User: The target is a bacterial phenolic acid decarboxylase.

Target sequence: MPQLLSHTGEPGQDLSGFTGTHFIYTYANGWRYEWYARNERACDYRVRHGRVGGRWVRRQETAVVKYGDGQYKADWHEPTGTCVNLMFDVPRRLLHGTVLFPQWIAGDVGHPEKTMRCQNEFVDDVHRFRDEGPAYPYVTVPESARITYLEQVRPGRRRGRRRGSGPTSRRLHRA

Starting binder: GKLDLEEIEKAMMKIAKKDDLSEDEFIEKMKKLARKIAEKYGFSKKQLDRMLELIEYGGPMMLMVYLKSKAQQNR

In silico complex, binder last:
Amino acid sequence: MPQLLSHTGEPGQDLSGFTGTHFIYTYANGWRYEWYARNERACDYRVRHGRVGGRWVRRQETAVVKYGDGQYKADWHEPTGTCVNLMFDVPRRLLHGTVLFPQWIAGDVGHPEKTMRCQNEFVDDVHRFRDEGPAYPYVTVPESARITYLEQVRPGRRRGRRRGSGPTSRRLHRA
Amino acid sequence: GKLDLEEIEKAMMKIAKKDDLSEDEFIEKMKKLARKIAEKYGFSKKQLDRMLELIEYGGPMMLMVYLKSKAQQNR
Repeated sequence: MPQLLSHTGEPGQDLSGFTGTHFIYTYANGWRYEWYARNERACDYRVRHGRVGGRWVRRQETAVVKYGDGQYKADWHEPTGTCVNLMFDVPRRLLHGTVLFPQWIAGDVGHPEKTMRCQNEFVDDVHRFRDEGPAYPYVTVPESARITYLEQVRPGRRRGRRRGSGPTSRRLHRA
Repeated sequence: GKLDLEEIEKAMMKIAKKDDLSEDEFIEKMKKLARKIAEKYGFSKKQLDRMLELIEYGGPMMLMVYLKSKAQQNR
């Protein structure tokens, strides 16, 4: 992968308040997502509602920038060609997401079980759907959300942050 | 008729503000909304079935995406 996805970080930016955090956020329309800041360059996510729930889409290459105190921006491309920007305001428990969906995903032709439930299991099919399209026109969905749950789970100790053993990676809380 | 996406989004938010709904109840209310939209705006049975399928996997987000897509294509 090109290094360009990570080039927007400020030199010396401190992402320790973001990496390792599980977020559950609920958009104003009621839709819930879970999002995990796996590290400075990757995220995992899943839908929390409906039949689809529970299936993680893992290790999505992600550009992350700290743009203020407790404020982070994450950008990535999904295997479907969907583009996502999330702006996290952790102290205020707010999030704004902008999602640009290719036309085929939500049109009359689509494969929501593979594209929403099981992307990683069907990545070759999903890439084929993306390439067959149609991609245009994209559908832009800007939505505000509230962070209804967060817990920072990290694989190890960070300097000056915690003492003793590493975090428990299995702990999730409902909001 | 021309889709009133603002009115539809307000209806979605009204459902979302209900604190006592289970996930199944929330999804069923979104499906009921989709049926009302299909009747009001003359969507075909195939289009309604598609909206219901999208709600099942992607909830109100994917219902809105479908409706925006239709507004872009034909209006």

All structures and binding effects here are computed, not measured.

How does binding shift, if at all, with M30->F + M62->I + V65->L + Q73->H?

Expert: Predicted binding shifts far downward. In the baseline, helix 4's M62 and V65 share target F101 and A106, a greasy surface that may be sensitive to shape. The mutant has no reliable pose, so the cause is uncertain.

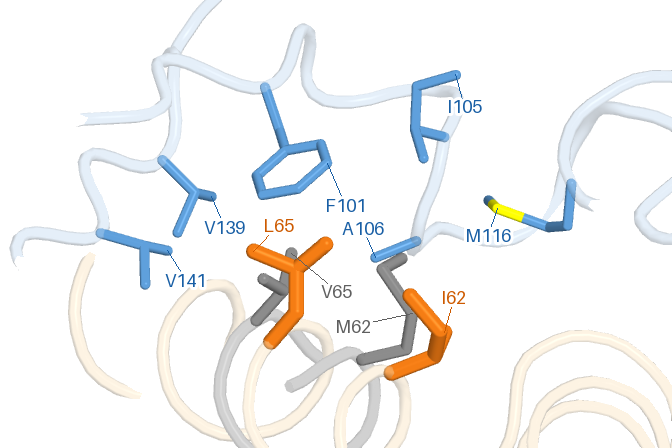
V65->L and M62->I near target F101 and A106, with old side chains gray, new ones orange and target residues blue. Dashes in these pictures mark polar contacts in a single prediction; some don't hold up in repeat predictions, and the text doesn't count them.

User: Does M12->L + M13->Q bind more tightly or more loosely?

Expert: About as well, by prediction. In helix 1, position 12 still grazes target N29, while Q13 loosens methionine's apparently dispensable contact with target A28.

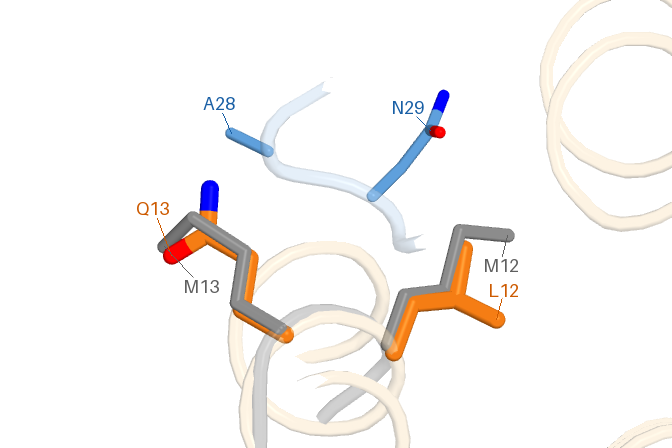
M13->Q and M12->L beside target A28 and N29.

User: Describe how F26->W + M62->K compares with the baseline.

Expert: It is predicted to bind far more weakly. Helix 2's W26 loses target G30, and K62 loses target I105 and A106. Putting a charge against target F101 and M116 is probably costly.

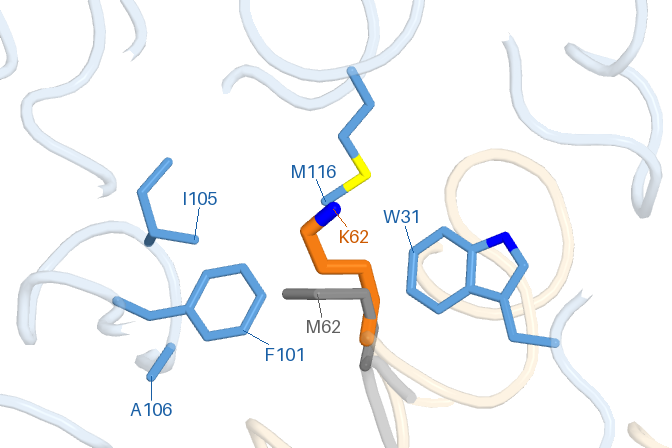
M62->K among target W31, F101 and M116.

User: Indicate the direction for E23->D + Y57->K + G58->V + M61->G.

Expert: Steeply downward in the model. Helix 3's Y57 lies across target P112, M116 and R117, coverage that lysine largely forfeits. G61 removes a hydrophobic side chain from target Y27, W31 and V141, and D23 loses the salt bridge to target R32.

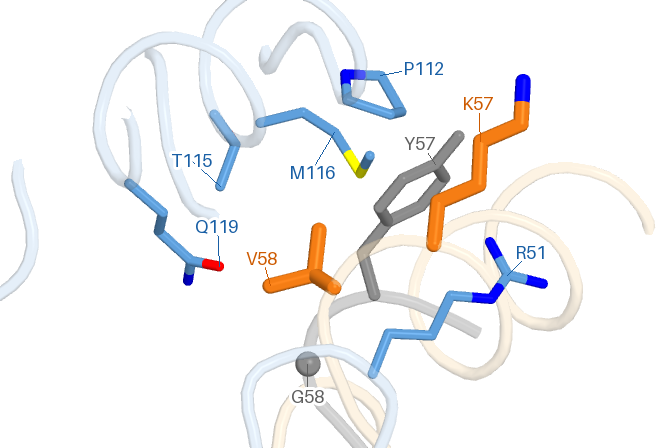
Y57->K and G58->V near target R51 and M116, with the old binder overlaid on the new pose.

User: Does G58->A + Y66->K push affinity up or down?

Expert: Far down, the prediction says. A58 takes over Y57's contact with target M116, perhaps by crowding it. In helix 4, K66 loses tyrosine's hydrogen bond to target D108 and only skims that loop.

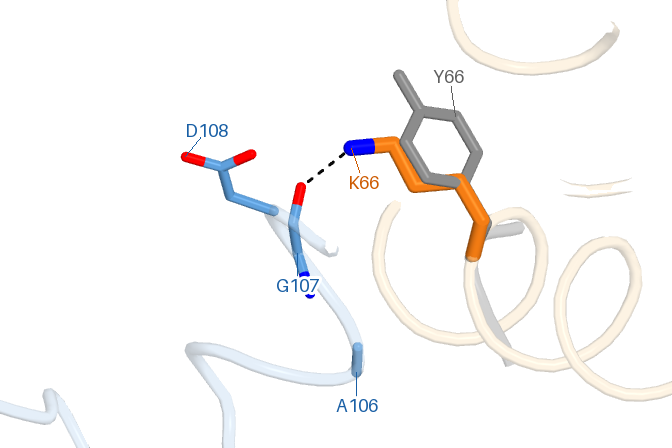
Y66->K beside target A106, G107 and D108.

User: How does binding shift with Y66->F + Q73->L?

Expert: Predicted binding hardly shifts. F66 also gives up the bond to target D108, while helix 4's L73 gains target Q103 and P137. Either that bond is dispensable or the leucine compensates.

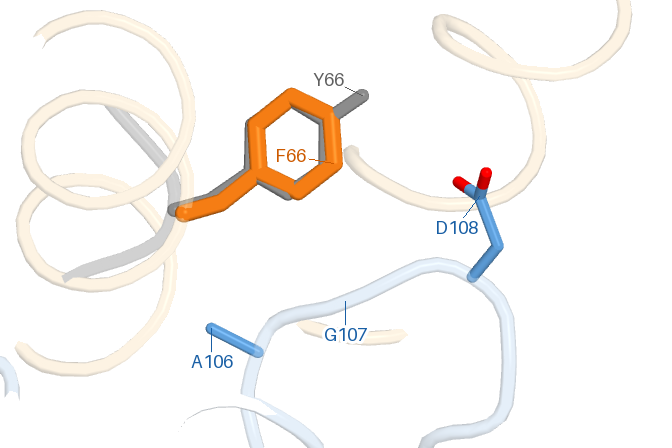
Y66->F beside target A106, G107 and D108.

User: Is E23->Y + F26->W + E53->R + K68->N tighter or looser?

Expert: Looser, by prediction, and the pose moves. R53 pairs with target E113, but Y23 loses the salt bridge to target R32, and the shorter N68 loses a hydrogen bond to target T140's backbone.

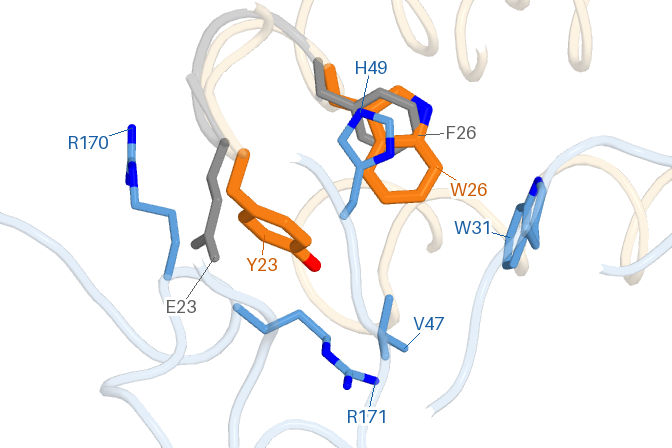
E23->Y and F26->W near target V47, H49 and R170, with the old binder overlaid on the new pose.

User: Describe how E23->D + V65->W binds.

Expert: Far more weakly in the model. D23 keeps the bridge to target R32, which casts suspicion on W65. Seemingly too bulky, it trades target F101, A106 and V139 for V141, and binder K68 loses its hold.

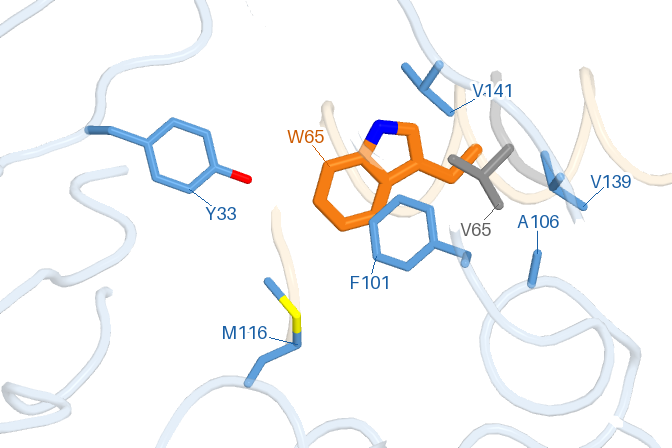
V65->W among target F101, V139 and V141.

User: Which direction for M13->A + A16->T + R50->Y + M64->Y?

Expert: Upward: predicted binding improves, making this the baseline. The pose moves, bringing A13 against target N29. Helix 1's T16 hydrogen-bonds to that residue's backbone, and helix 4's Y64 reaches target W31, where methionine made no lasting contact. Helix 3's Y50 covers more of the target's G107–P112 loop than arginine did. No change can be credited alone.

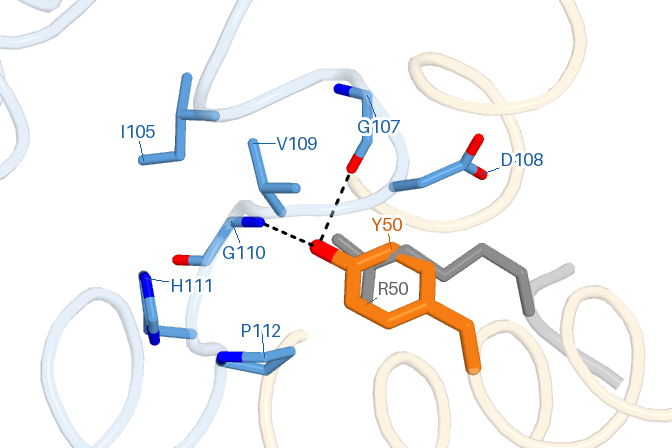
R50->Y along target G107, D108, G110 and P112.

User: Does E56->L + Y57->F + V65->N + Q72->K push affinity up or down?

Expert: Far down, as computed, with no dependable pose to inspect. Leucine cannot keep E56's salt bridge to target R51, and asparagine brings polarity to V65's greasy site, so both are plausible causes.

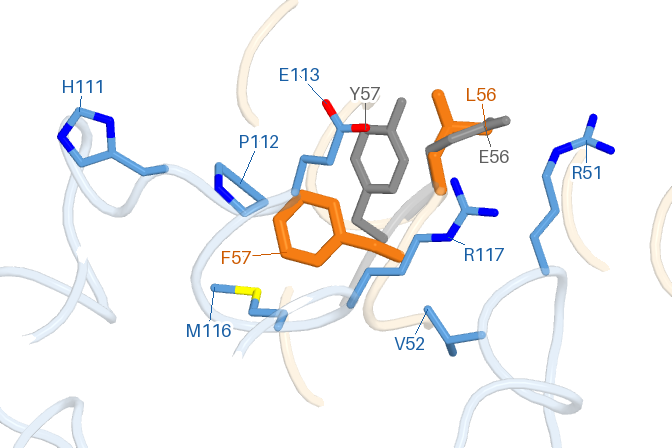
Y57->F and E56->L near target R51, P112 and R117, with the mutant overlaid on the earlier pose.

User: How does binding shift with Q47->H + M61->W?

Expert: Predicted binding holds level. Helix 3's position 47 still just brushes target D108. W61 keeps target W31 and F101 and swaps Y33 for V99 and V141, so this hydrophobic pocket seems to accept bulk.

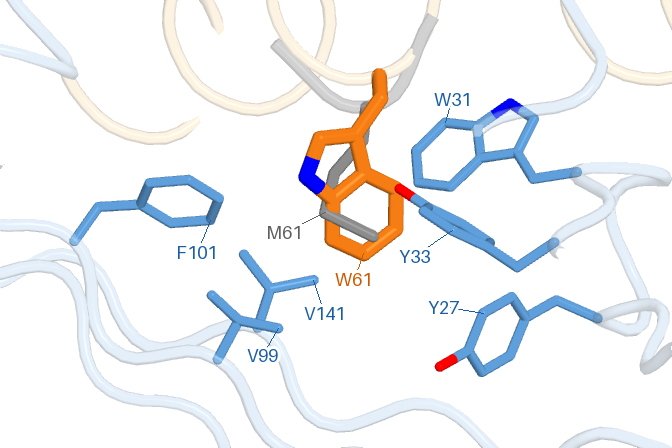
M61->W among target W31, V99, F101 and V141.

User: Is M12->Q + E53->P tighter or looser?

Expert: Tighter, by prediction, so it becomes the baseline. Q12's amide hydrogen-bonds to target W31, which methionine only grazed. Helix 3's P53 keeps the contact with target P112 while removing a negative charge near target E113. Either change could be responsible.

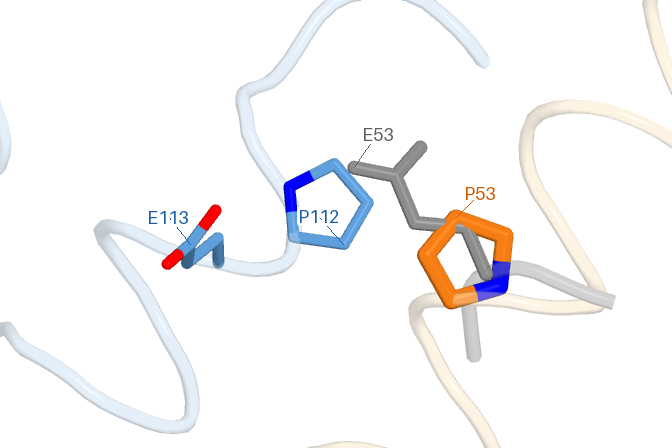
E53->P beside target P112 and E113.

User: Describe how T16->V + L21->M + L54->M + P60->S binds.

Expert: More weakly than the baseline, in the model. Valine resembles threonine but lacks the hydroxyl, and the bond to target N29 disappears. M54 swaps target P112 for A106, and S60 bonds to target W31 but loses H49. Loop position 21 stays off the interface.

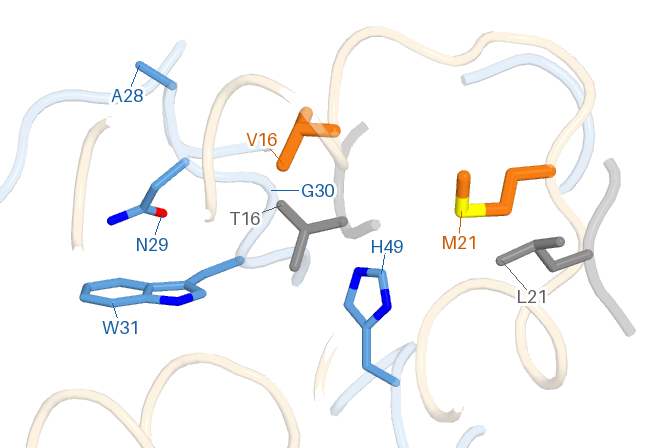
T16->V and L21->M, with target N29, G30 and W31.

User: Indicate the direction for Y50->N + P60->G + M61->D + V65->I.

Expert: Sharply downward, as computed. N50 keeps only target D108 from tyrosine's broad footprint. D61 hydrogen-bonds to target Y33 but abandons V99, F101 and V141, and a charge probably suits that pocket poorly.

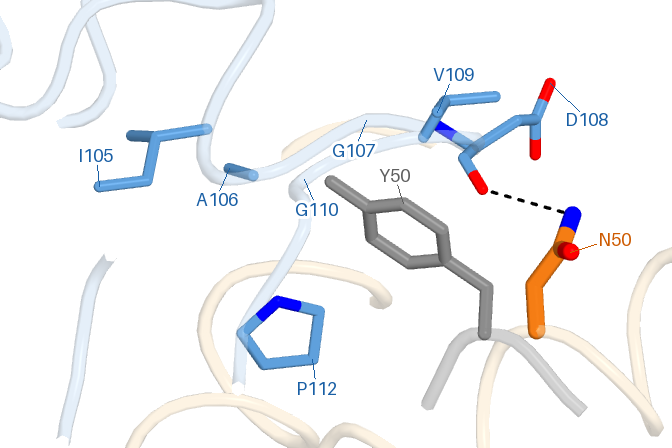
Y50->N along the target loop from I105 to P112.

User: Does T16->A + K45->E + Y50->R + Y64->F push affinity up or down?

Expert: Down, by prediction. A16 loses the bond to target N29, R50 retreats to target D108, and F64 loses target W31. Helix 3's position 45 makes no lasting contact either way.

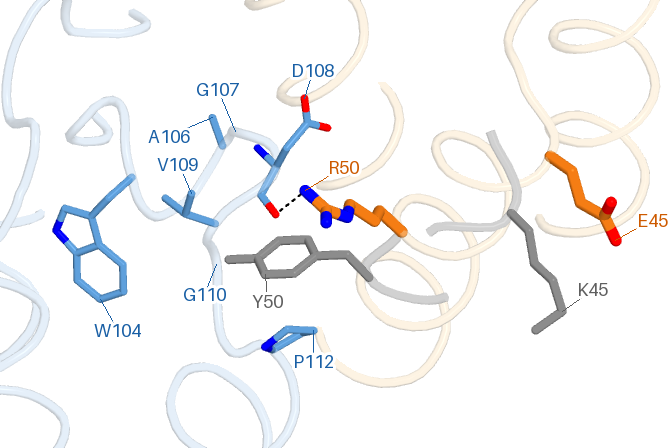
Y50->R and K45->E, with target D108, G110 and P112.

User: How does binding shift with E9->M + Y66->R?

Expert: Predicted binding shifts far downward. Helix 1's M9 cannot hydrogen-bond to target N29 as glutamate does. R66 trades target D108 for backbone bonds to I105, A106 and G107, while binder Y50 loses its own bond to target I105, suggesting competition.

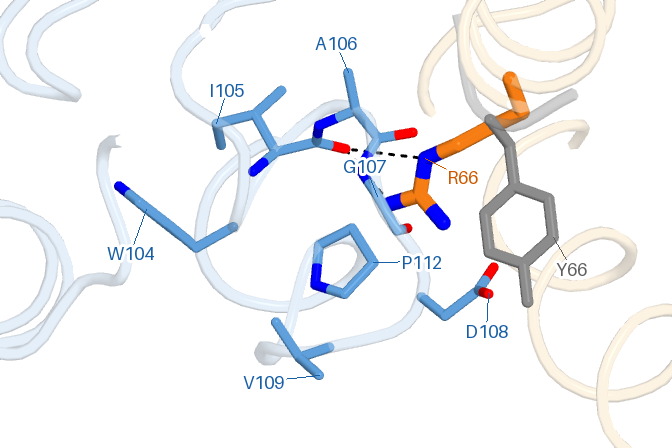
Y66->R beside target I105, A106 and G107.

User: Is E23->Q + Y50->F tighter or looser?

Expert: Neither; predicted binding is similar. F50 loses the bond to target I105 but retains most loop contacts, so the ring probably matters more than the hydroxyl. Q23's new bond to target G50's backbone may also compensate.

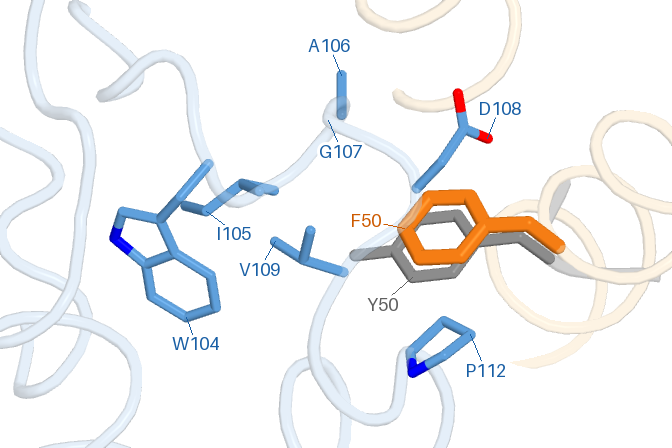
Y50->F against target I105, A106 and P112.

User: Describe how Q12->Y + K17->Q + E56->K + Y57->R binds.

Expert: Far more weakly, by prediction. Y12 loses the hydrogen bond to target W31, and Q17 the one to target A28's backbone. K56 drifts from target R51, while R57 sits near target R55, so positive charges probably repel here.

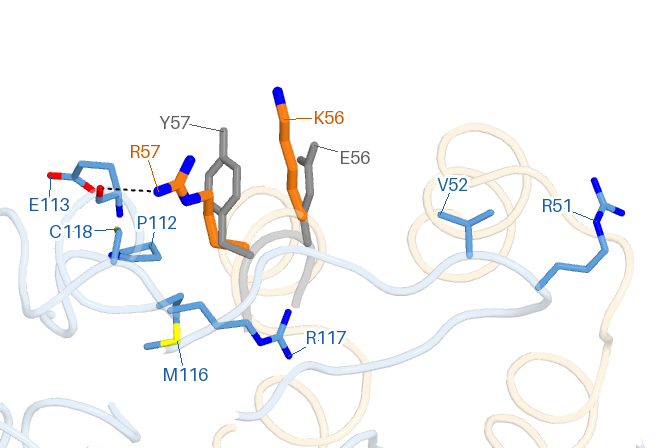
Y57->R and E56->K near target R51, M116 and R117.

User: Which design is best overall, and what does this target want?

Expert: The best carries M12->Q + M13->A + A16->T + R50->Y + E53->P + M64->Y. It is predicted to bind far better than the start, with a confidently modelled interface.

Final binder: GKLDLEEIEKAQAKITKKDDLSEDEFIEKMKKLARKIAEKYGFSKKQLDYMLPLIEYGGPMMLYVYLKSKAQQNR

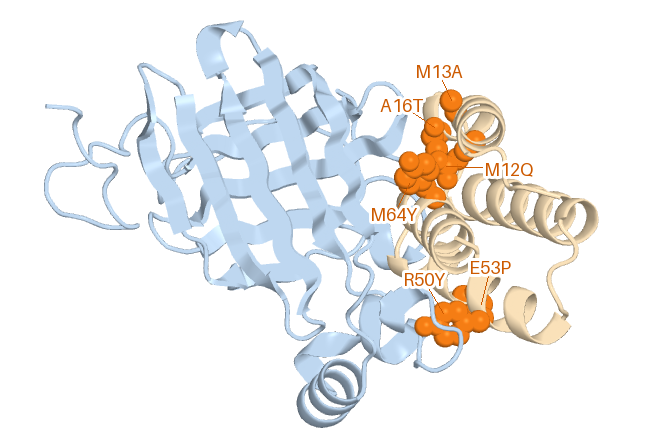
The final complex, with the target pale blue, the binder pale orange and changed side chains as orange spheres.

The predictions favor a hydrophobic helix 4 against target W31, F101, M116 and V141: methionine or tryptophan at 61, methionine at 62, tyrosine at 64 and a compact valine at 65. They favor aromatic rings at 50 and 66 along the target's I105–P112 stretch, and tyrosine at 57 over target M116 and R117. On helix 1, they favor polar E9, Q12, T16 and K17 hydrogen-bonding to target A28, N29 and W31.

Changes come in groups, so individual effects remain inferences. Still, the predictions argue against charges at 61 or 62, positive side chains at 56, 57 or 66, replacing V65, and giving up the ring at 50 or the hydroxyl at 16.